The target is an SLH domain-containing protein from Bifidobacterium.

Target sequence: MTSVYRQDMAAFLRRLAVKADVADAASWKPSVSDWNRFKDVDRDTPHAEDILWLAHAGISEGWKEKDGKSTFRGMSPVVRQDMAAFLKRLADKAGKSGGVTAKSFKDVTSKTPHASEIGWLAGAGISTGYADGTFRGMVPVYRQDMAAFLHRLDGRLS

Starting minibinder sequence: MKYSLDEIFEFVKKDLVEELDVTAEEVEKAVSENYEDLQQFLRDYGHGVDELLNEKQAKLMFGVFVRELSKKLGFYSP

Modelled complex:
């Protein structure tokens, strides 16, 4: 079981966005100012341009540090509740998030981070959750599960 | 070396105060207000609240707590 890192998520989402003709995903190149977006992202960073595109597209934000600069932290694992935010943001950017009746999970309340995005993900049929009716938002996203989620999202975006 | 949950929270508080525009008092409040959720994160990773963690386990839980408290404090969004 291999976790998905934030830099991996950037590559997956950019690839899907290109396939679905989302916004400027296929043609966009970072400007000089874009290379200053995150103090921990440079041209040697894995998937650097995909990371910068996610920020450009409003799909990822990262950390606001004390010095007023931001970090992406590409080697941080993606947890399921953050995955829900990423996938909903991409669908929003594509204009394909509408017409969904949100569904609930036993462990998701109004206090849960990204509760509305989690509900959307379930209503859109992208994540089925666990057999006991839970979402488990703090569990890391594993690569095999991510592949299924991306496949279902792709079906919606296509 | 083994680490208690309280020791890990002290490391987390130090890191957040050093890296983010936040006071020790704000971090302590966030830990207190979210304490049940933080304990559940331990359990989700297979650890008991009173369990002493080795260095690798403590580093993993440190990273989890830093990220989620950063989110609660308003400094992190995916």
């Amino acid at each position: 079981m291999t976790s998905v890192y934030r830099q991996d998520m950037a590559a997956f989402l950019r690839r899907l966005a290109v396939k679905a003709d989302v916004a400027d995903a296929a043609s966009w190149k970072p400007s000089v100012s874009d290379w200053n977006r995150f103090k921990d992202v440079d041209r040697d960073t894995p998937h650097a341009e995909d990371i910068l595109w996610l920020a450009h597209a409003g799909i990822s934000e990262g950390w606001k540090e004390k010095d007023g600069k931001s970090t992406f932290r590409g080697m941080s694992p993606v947890v399921r509740q953050d995955m829900a935010a990423f996938l909903k943001r991409l669908a929003d950017k594509a204009g394909k998030s509408g017409g969904v009746t949100a569904k609930s999970f036993k462990d998701v309340t109004s206090k849960t981070p990204h509760a509305s995005e989690i509900g959307w993900l379930a209503g859109a049929g992208i994540s089925t959750g666990y057999a006991d009716g839970t979402f488990r938002g703090m569990v890391p996203v594993y690569r095999q599960d991510m592949a299924a989620f991306l496949h279902r999202l792709d079906g919606r975006l296509s | 070396m083994k680490y208690s949950l309280d020791e890990i929270f002290e490391f987390v508080k130090k890191d957040l105060v050093e890296e983010l525009d936040v006071t020790a008092e704000e971090v302590e409040k966030a830990v207190s207000e979210n304490y049940e959720d933080l304990q559940q994160f331990l359990r989700d990773y297979g650890h008991g609240v009173d369990e002493l963690l080795n260095e690798k386990q403590a580093k993993l839980m440190f990273g989890v707590f830093v990220r989620e408290l950063s989110k609660k404090l308003g400094f992190y969004s995916p």

All structures and binding effects described here are inferred by computation, not observed in experiments.

The first variant combines F41I and F75K. In the starting template, Phe41 on the binder's second helix rests against the target's Met138, while Phe75 in its C-terminal tail makes a backbone-to-backbone hydrogen bond with the target's Lys64. The pair ranks about the same and is not kept. Both contacts survive, and binder Leu20 now touches target Glu65. Lysine is probably tolerated because the bond at position 75 needs only the main chain.

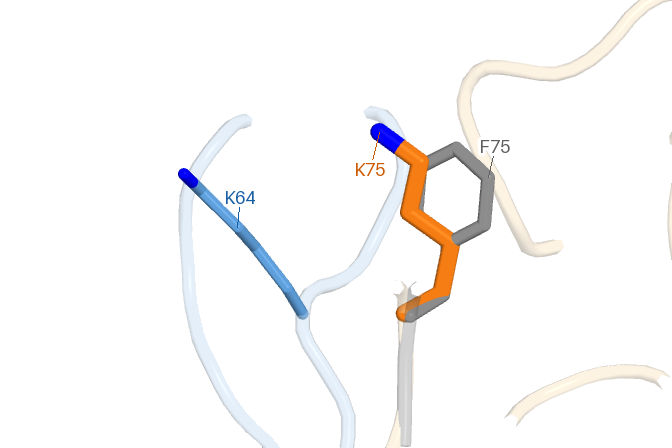
F75K beside target Lys64, with the old side chain in gray, the new one in orange and the target in blue. Here and below, any dashes link polar atoms that lie close in one sampled model; the description keeps to bonds found in a majority of the models.

Next come K71N and P78Q. Lys71, on the third helix, forms a salt bridge with target Asp82, touches Pro113 and hydrogen-bonds to His114. Pro78, the binder's last residue, nestles against target Asp82, Phe86 and His114, with its backbone bonded to Arg6 and Ser60. This variant ranks far lower. It cannot be placed reliably on the target, and the damage cannot be assigned to either substitution alone.

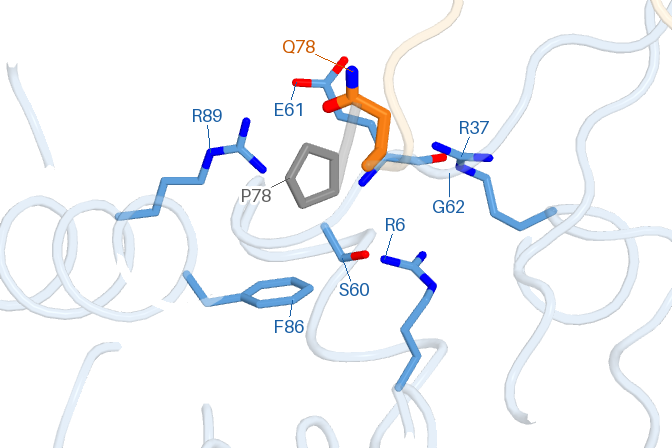
P78Q overlaid on the template's pose, near target Arg6, Ser60, Phe86 and Arg89.

F41I returns, this time with R67I. Phe41 touches target Met138, and Arg67 on the third helix lies against target Trp63 and Val79 while hydrogen-bonding to the backbone of Pro77. The variant ranks higher, and both substitutions enter the template.

Ile41 still meets Met138, and Ile67 contacts the target's Trp63, Pro77, Val79 and Met138. Elsewhere, binder Asp15 gains a salt bridge to target Arg73, binder Leu20 and Asp21 reach target Glu65 and Lys66 respectively, and binder Glu68 loses its hydrogen bond to target Gln81. A branched hydrocarbon plausibly suits this nonpolar patch better than a charged arginine, although R67I is not tested alone.

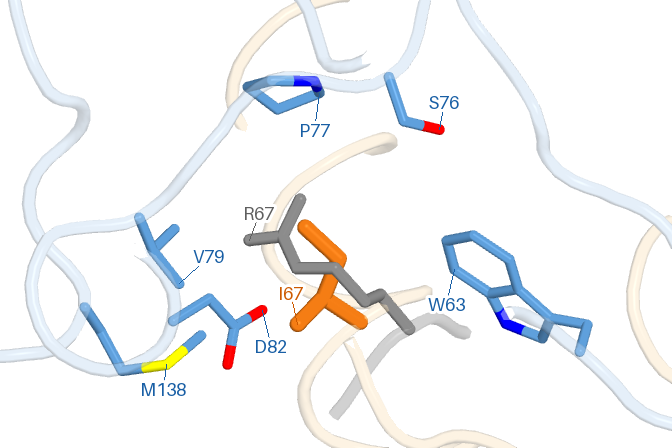
R67I among target Trp63, Pro77, Val79 and Met138.

S77M changes a tail serine that touches target Glu61, pairs its backbone with Gly62 and hydrogen-bonds to Arg89. The result is expected to be a much weaker binder. Met77 retains the Glu61 and Gly62 contacts but not the Arg89 bond, and the neighboring binder Tyr76 no longer presses against target Asp82. A greasy side chain may be a poor match for these charged surroundings.

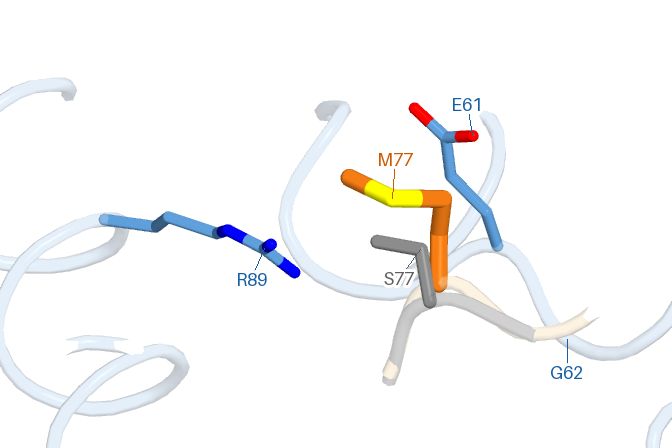
S77M with target Glu61, Gly62 and Arg89.

E18R and Y76F are tried together. Glu18, on the first helix, only grazes target Lys66, whereas Tyr76 in the tail hydrogen-bonds to target Arg6 and Asp82 and lies against Gly62, Trp63 and Asp82. The variant ranks far worse, with no dependable model of the complex. Phenylalanine lacks the hydroxyl that lets tyrosine bond to charged partners, which is a likely cause, but E18R may contribute.

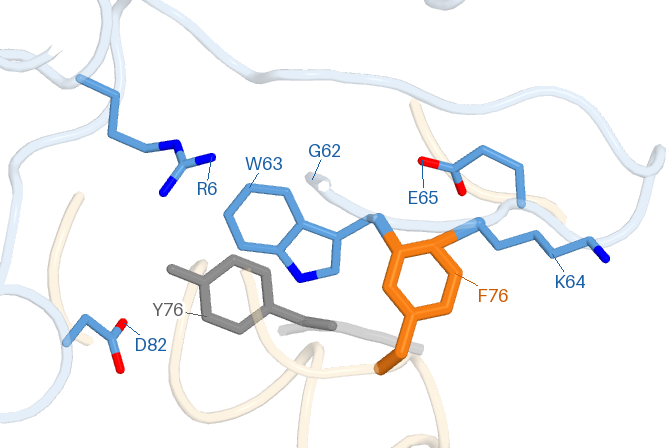
Y76F with target Arg6, Gly62, Trp63 and Asp82.

P78I alters only the terminal proline, which sits against target Asp82, Phe86 and His114 and makes backbone hydrogen bonds to Arg6, Ser60 and Glu61. It ranks far below the template, and its position on the target is uncertain. Since isoleucine is also nonpolar, the proline's compact ring and restricted backbone are probably what matter.

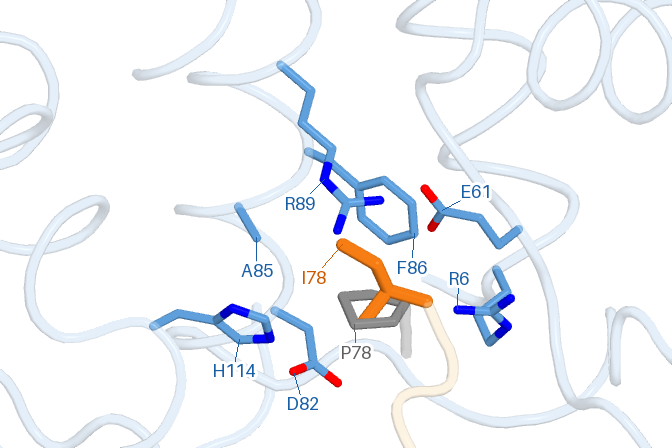
P78I with target Arg6, Asp82, Phe86 and His114.

Another variant pairs I41M with Y76H, changing the isoleucine beside target Met138 and the tyrosine bonded to target Arg6 and Asp82. A much weaker binder is expected, and no trustworthy arrangement of the complex emerges. Histidine can form hydrogen bonds but may be too short to reach tyrosine's partners. The effect of I41M cannot be separated out.

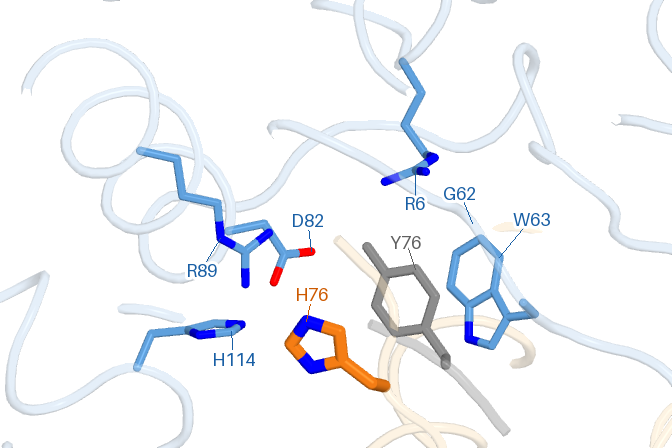
Y76H with target Arg6, Trp63, Asp82 and Arg89.

Y76N replaces the same tyrosine, with its polar bonds and its contact with target Trp63, and leaves everything else alone. It ranks far lower. The model is too uncertain to supply new contacts, but here the loss belongs to position 76. Taken together, the replacements suggest that the site needs both an aromatic ring and a hydroxyl at its far end.

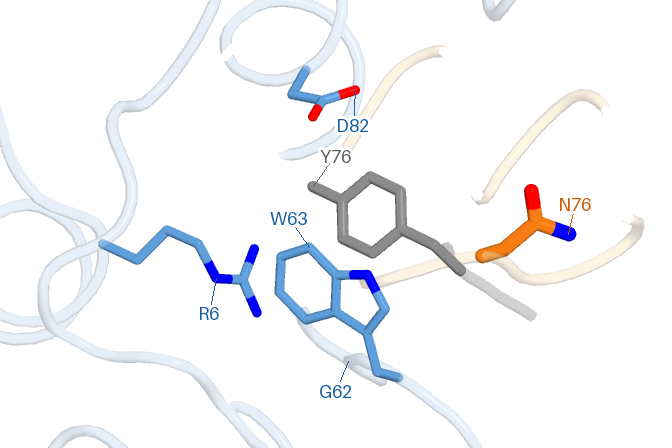
Y76N overlaid on the template's pose, with target Arg6, Gly62, Trp63 and Asp82.

On the first helix, V17D replaces a valine whose backbone hydrogen-bonds to target Lys66. The variant ranks far worse and has no reliable placement. A backbone contact does not explain this. Perhaps aspartate, being charged and a poor helix former, disturbs the binder's own fold.

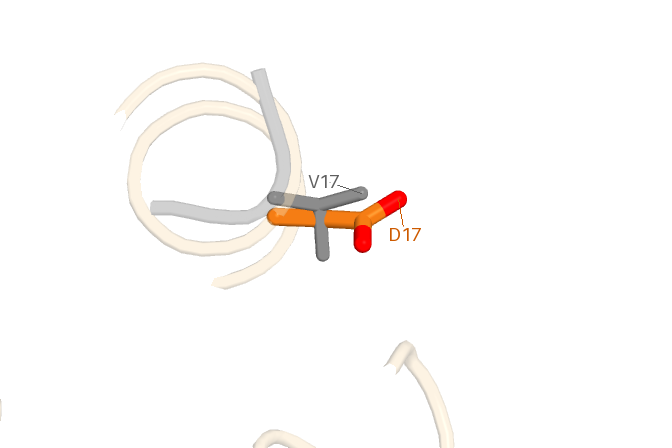
V17D overlaid on the template's pose, with no target residue close enough to draw.

F75G removes the side chain from the tail residue that pairs with the backbone of target Lys64. This one ranks lower. That bond persists and binder Glu19 gains contact with target Glu65, but the binder loses the contacts of Leu20 with Glu65 and Ile67 with Pro77, along with the bond from Tyr76 to target Arg6. Glycine's flexibility may loosen the tail and its surroundings.

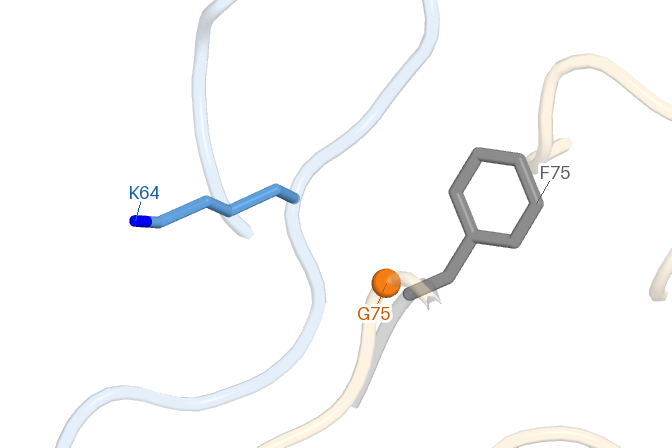
F75G beside target Lys64.

E68Y changes a third-helix glutamate that only brushes target Gln81 and Met138. The variant is expected to be a stronger binder and becomes the template. Tyr68 lies against Met138, while binder Lys71 gives up its salt bridge to target Asp82. Aromatic rings sit well against methionine, so the gain may come from trading an underused charge for nonpolar contact.

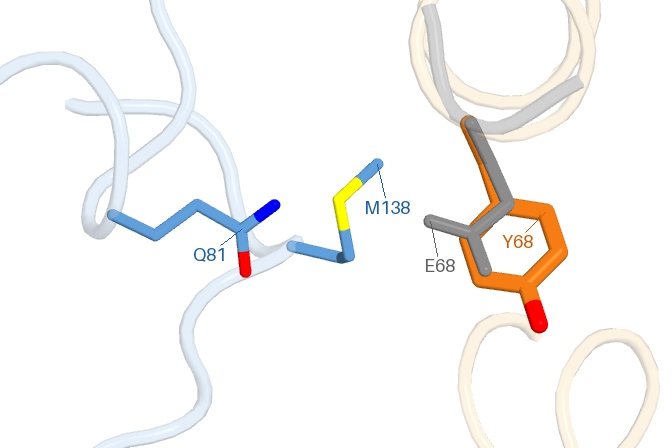
E68Y with target Gln81 and Met138.

On the second helix, Y45N replaces a tyrosine that hydrogen-bonds to the backbone of target Met138 and touches Val139 and Pro140. It ranks better and is carried forward. Asn45 keeps the hydrogen bond and the Val139 contact but no longer reaches Pro140. The contacts alone do not explain the improvement, though a smaller polar residue may make the same bond with less crowding.

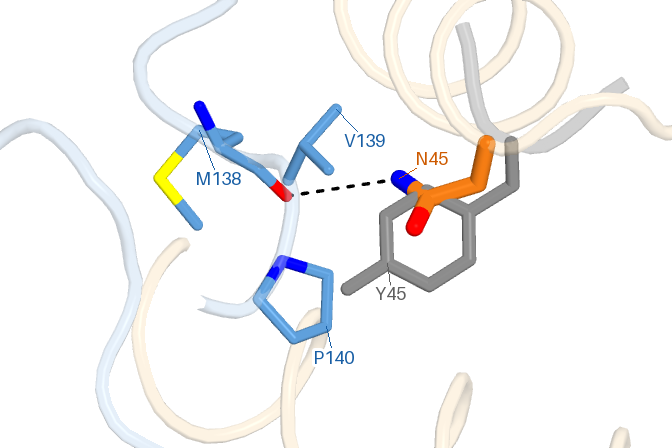
Y45N with target Met138, Val139 and Pro140.

E19D shortens a first-helix glutamate that pairs its backbone with target Lys66 and sits near the similarly charged Glu65. The ranking is essentially unchanged, so the template stays. Asp19 keeps the backbone bond, touches Glu65 and adds a salt bridge to target Arg73. Its charge remains close to Glu65, which may offset any benefit.

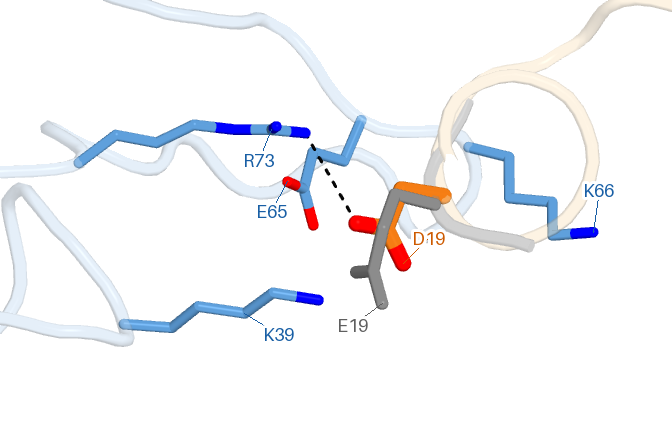
E19D with target Lys39, Glu65, Lys66 and Arg73.

S70M replaces a third-helix serine that hydrogen-bonds to target Trp63. This variant ranks far lower. Met70 touches target Trp63 and Arg73, but the serine's bond disappears, as do the hydrogen bonds from binder Glu18, Lys71 and Phe75 to target Lys66, His114 and Lys64, respectively. The longer side chain probably pushes the surrounding interface out of position.

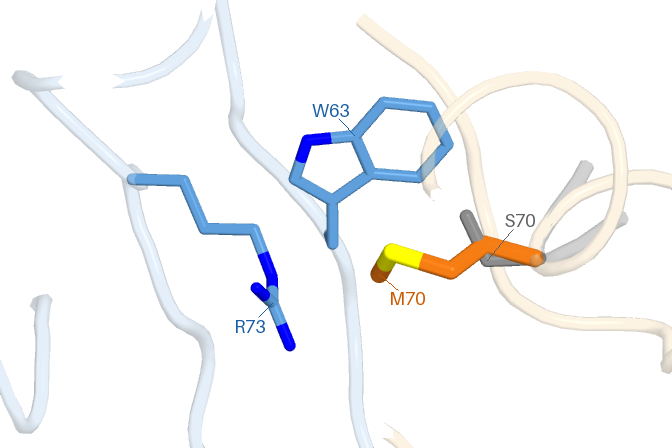
S70M with target Trp63 and Arg73.

K71R and S77D come as a pair. In the current template, Lys71 touches target Pro113 and bonds to His114, while Ser77 touches target Glu61 and pairs with the backbone of Gly62. The variant ranks about level and is not adopted. Arg71 rests against Pro113 and His114 without the hydrogen bond, and Asp77 adds a salt bridge to target Arg89. Binder Tyr76, however, loses its Arg6 bond and Gly62 contact, so gains and losses may cancel.

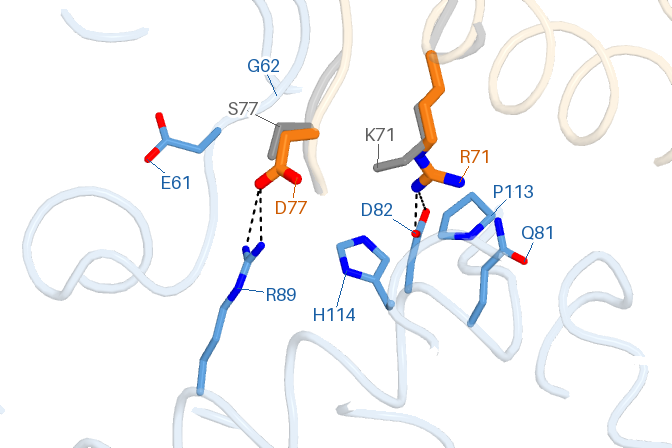
S77D and K71R with target Glu61, Gly62, Arg89, Pro113 and His114.

E19Y puts an aromatic residue in place of the glutamate near target Glu65 and Lys66. It ranks much like the template, which is retained. Tyr19 leans on Glu65 and preserves the backbone bond to Lys66. Removing the negative charge brings no clear benefit, suggesting that the repulsion costs little.

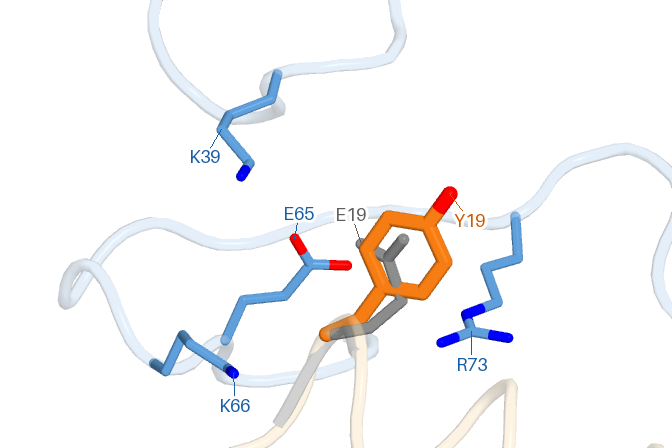
E19Y with target Lys39, Glu65, Lys66 and Arg73.

E19W and S77H change two residues whose backbones pair with target Lys66 and Gly62, respectively. The ranking hardly moves, and neither is kept. Both backbone bonds remain, with Trp19 against target Glu65 and His77 against target Glu61. Binder Pro78 trades its bonds to target Arg6, Ser60 and Glu61 for one to Arg89. Because histidine is tolerated in this pairing, size alone is unlikely to explain the S77M result.

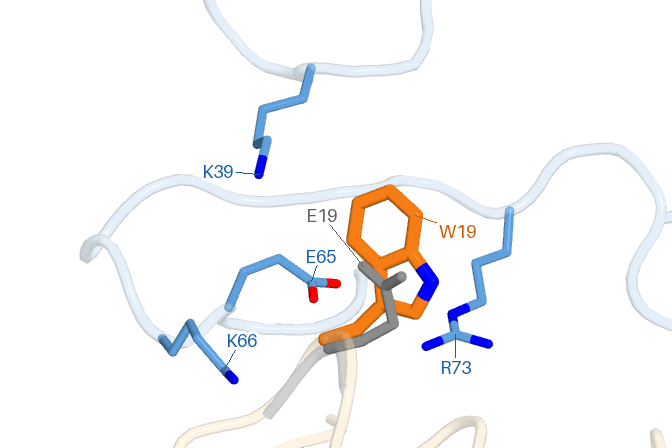
E19W with target Lys39, Glu65, Lys66 and Arg73.

F75Y adds a hydroxyl to the phenylalanine whose backbone pairs with target Lys64. Predicted binding is about the same, and the template stands. Tyr75 makes the same backbone bond, and its hydroxyl apparently finds no partner on the target.

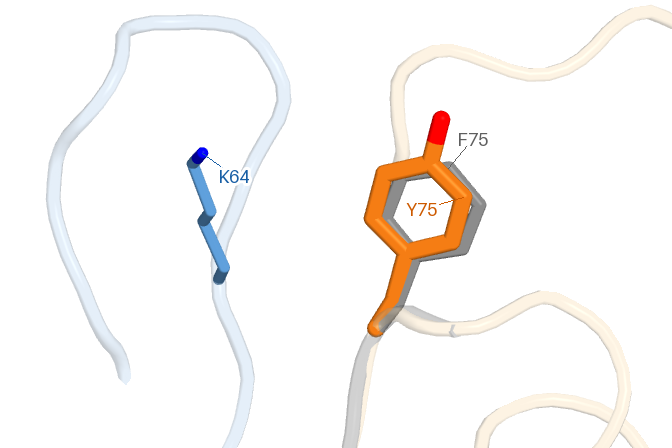
F75Y beside target Lys64.

The best design overall carries F41I, Y45N, R67I and E68Y. It ranks far higher than the start, and its interface is predicted with confidence.

Final sequence: MKYSLDEIFEFVKKDLVEELDVTAEEVEKAVSENYEDLQQILRDNGHGVDELLNEKQAKLMFGVFVIYLSKKLGFYSP

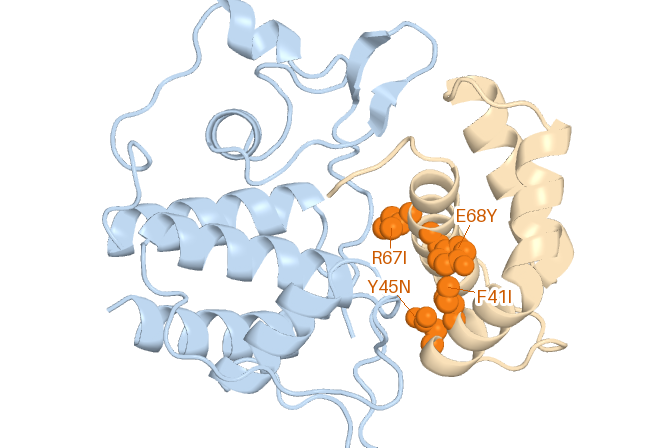
The final complex, with the target in pale blue, the binder in pale orange and the side chains that differ from the start as orange spheres.

The predictions favor a binder whose tail runs along target residues 60 to 64, with Tyr76 reaching the target's Arg6 and Asp82 and Pro78 seated against its Phe86 and His114. Every variant that replaces either of these binder residues ranks far lower. Binder position 77 accepts serine and, in paired substitutions, aspartate or histidine. Positions 19 and 75 bond through their backbones and accept varied side chains.

Around the target's Trp63, Val79 and Met138, the favored binder offers nonpolar or aromatic surface from Ile41, Ile67 and Tyr68. Small polar residues flank it, with Asn45 bonding to the backbone of target Met138 and Ser70 to target Trp63. A long basic residue at binder position 71 appears to suit the target's Pro113 and His114. The predictions argue against methionine at binder position 70 or 77, glycine at 75 and aspartate at 17, and they show no clear reward for an added salt bridge at 19 or 77.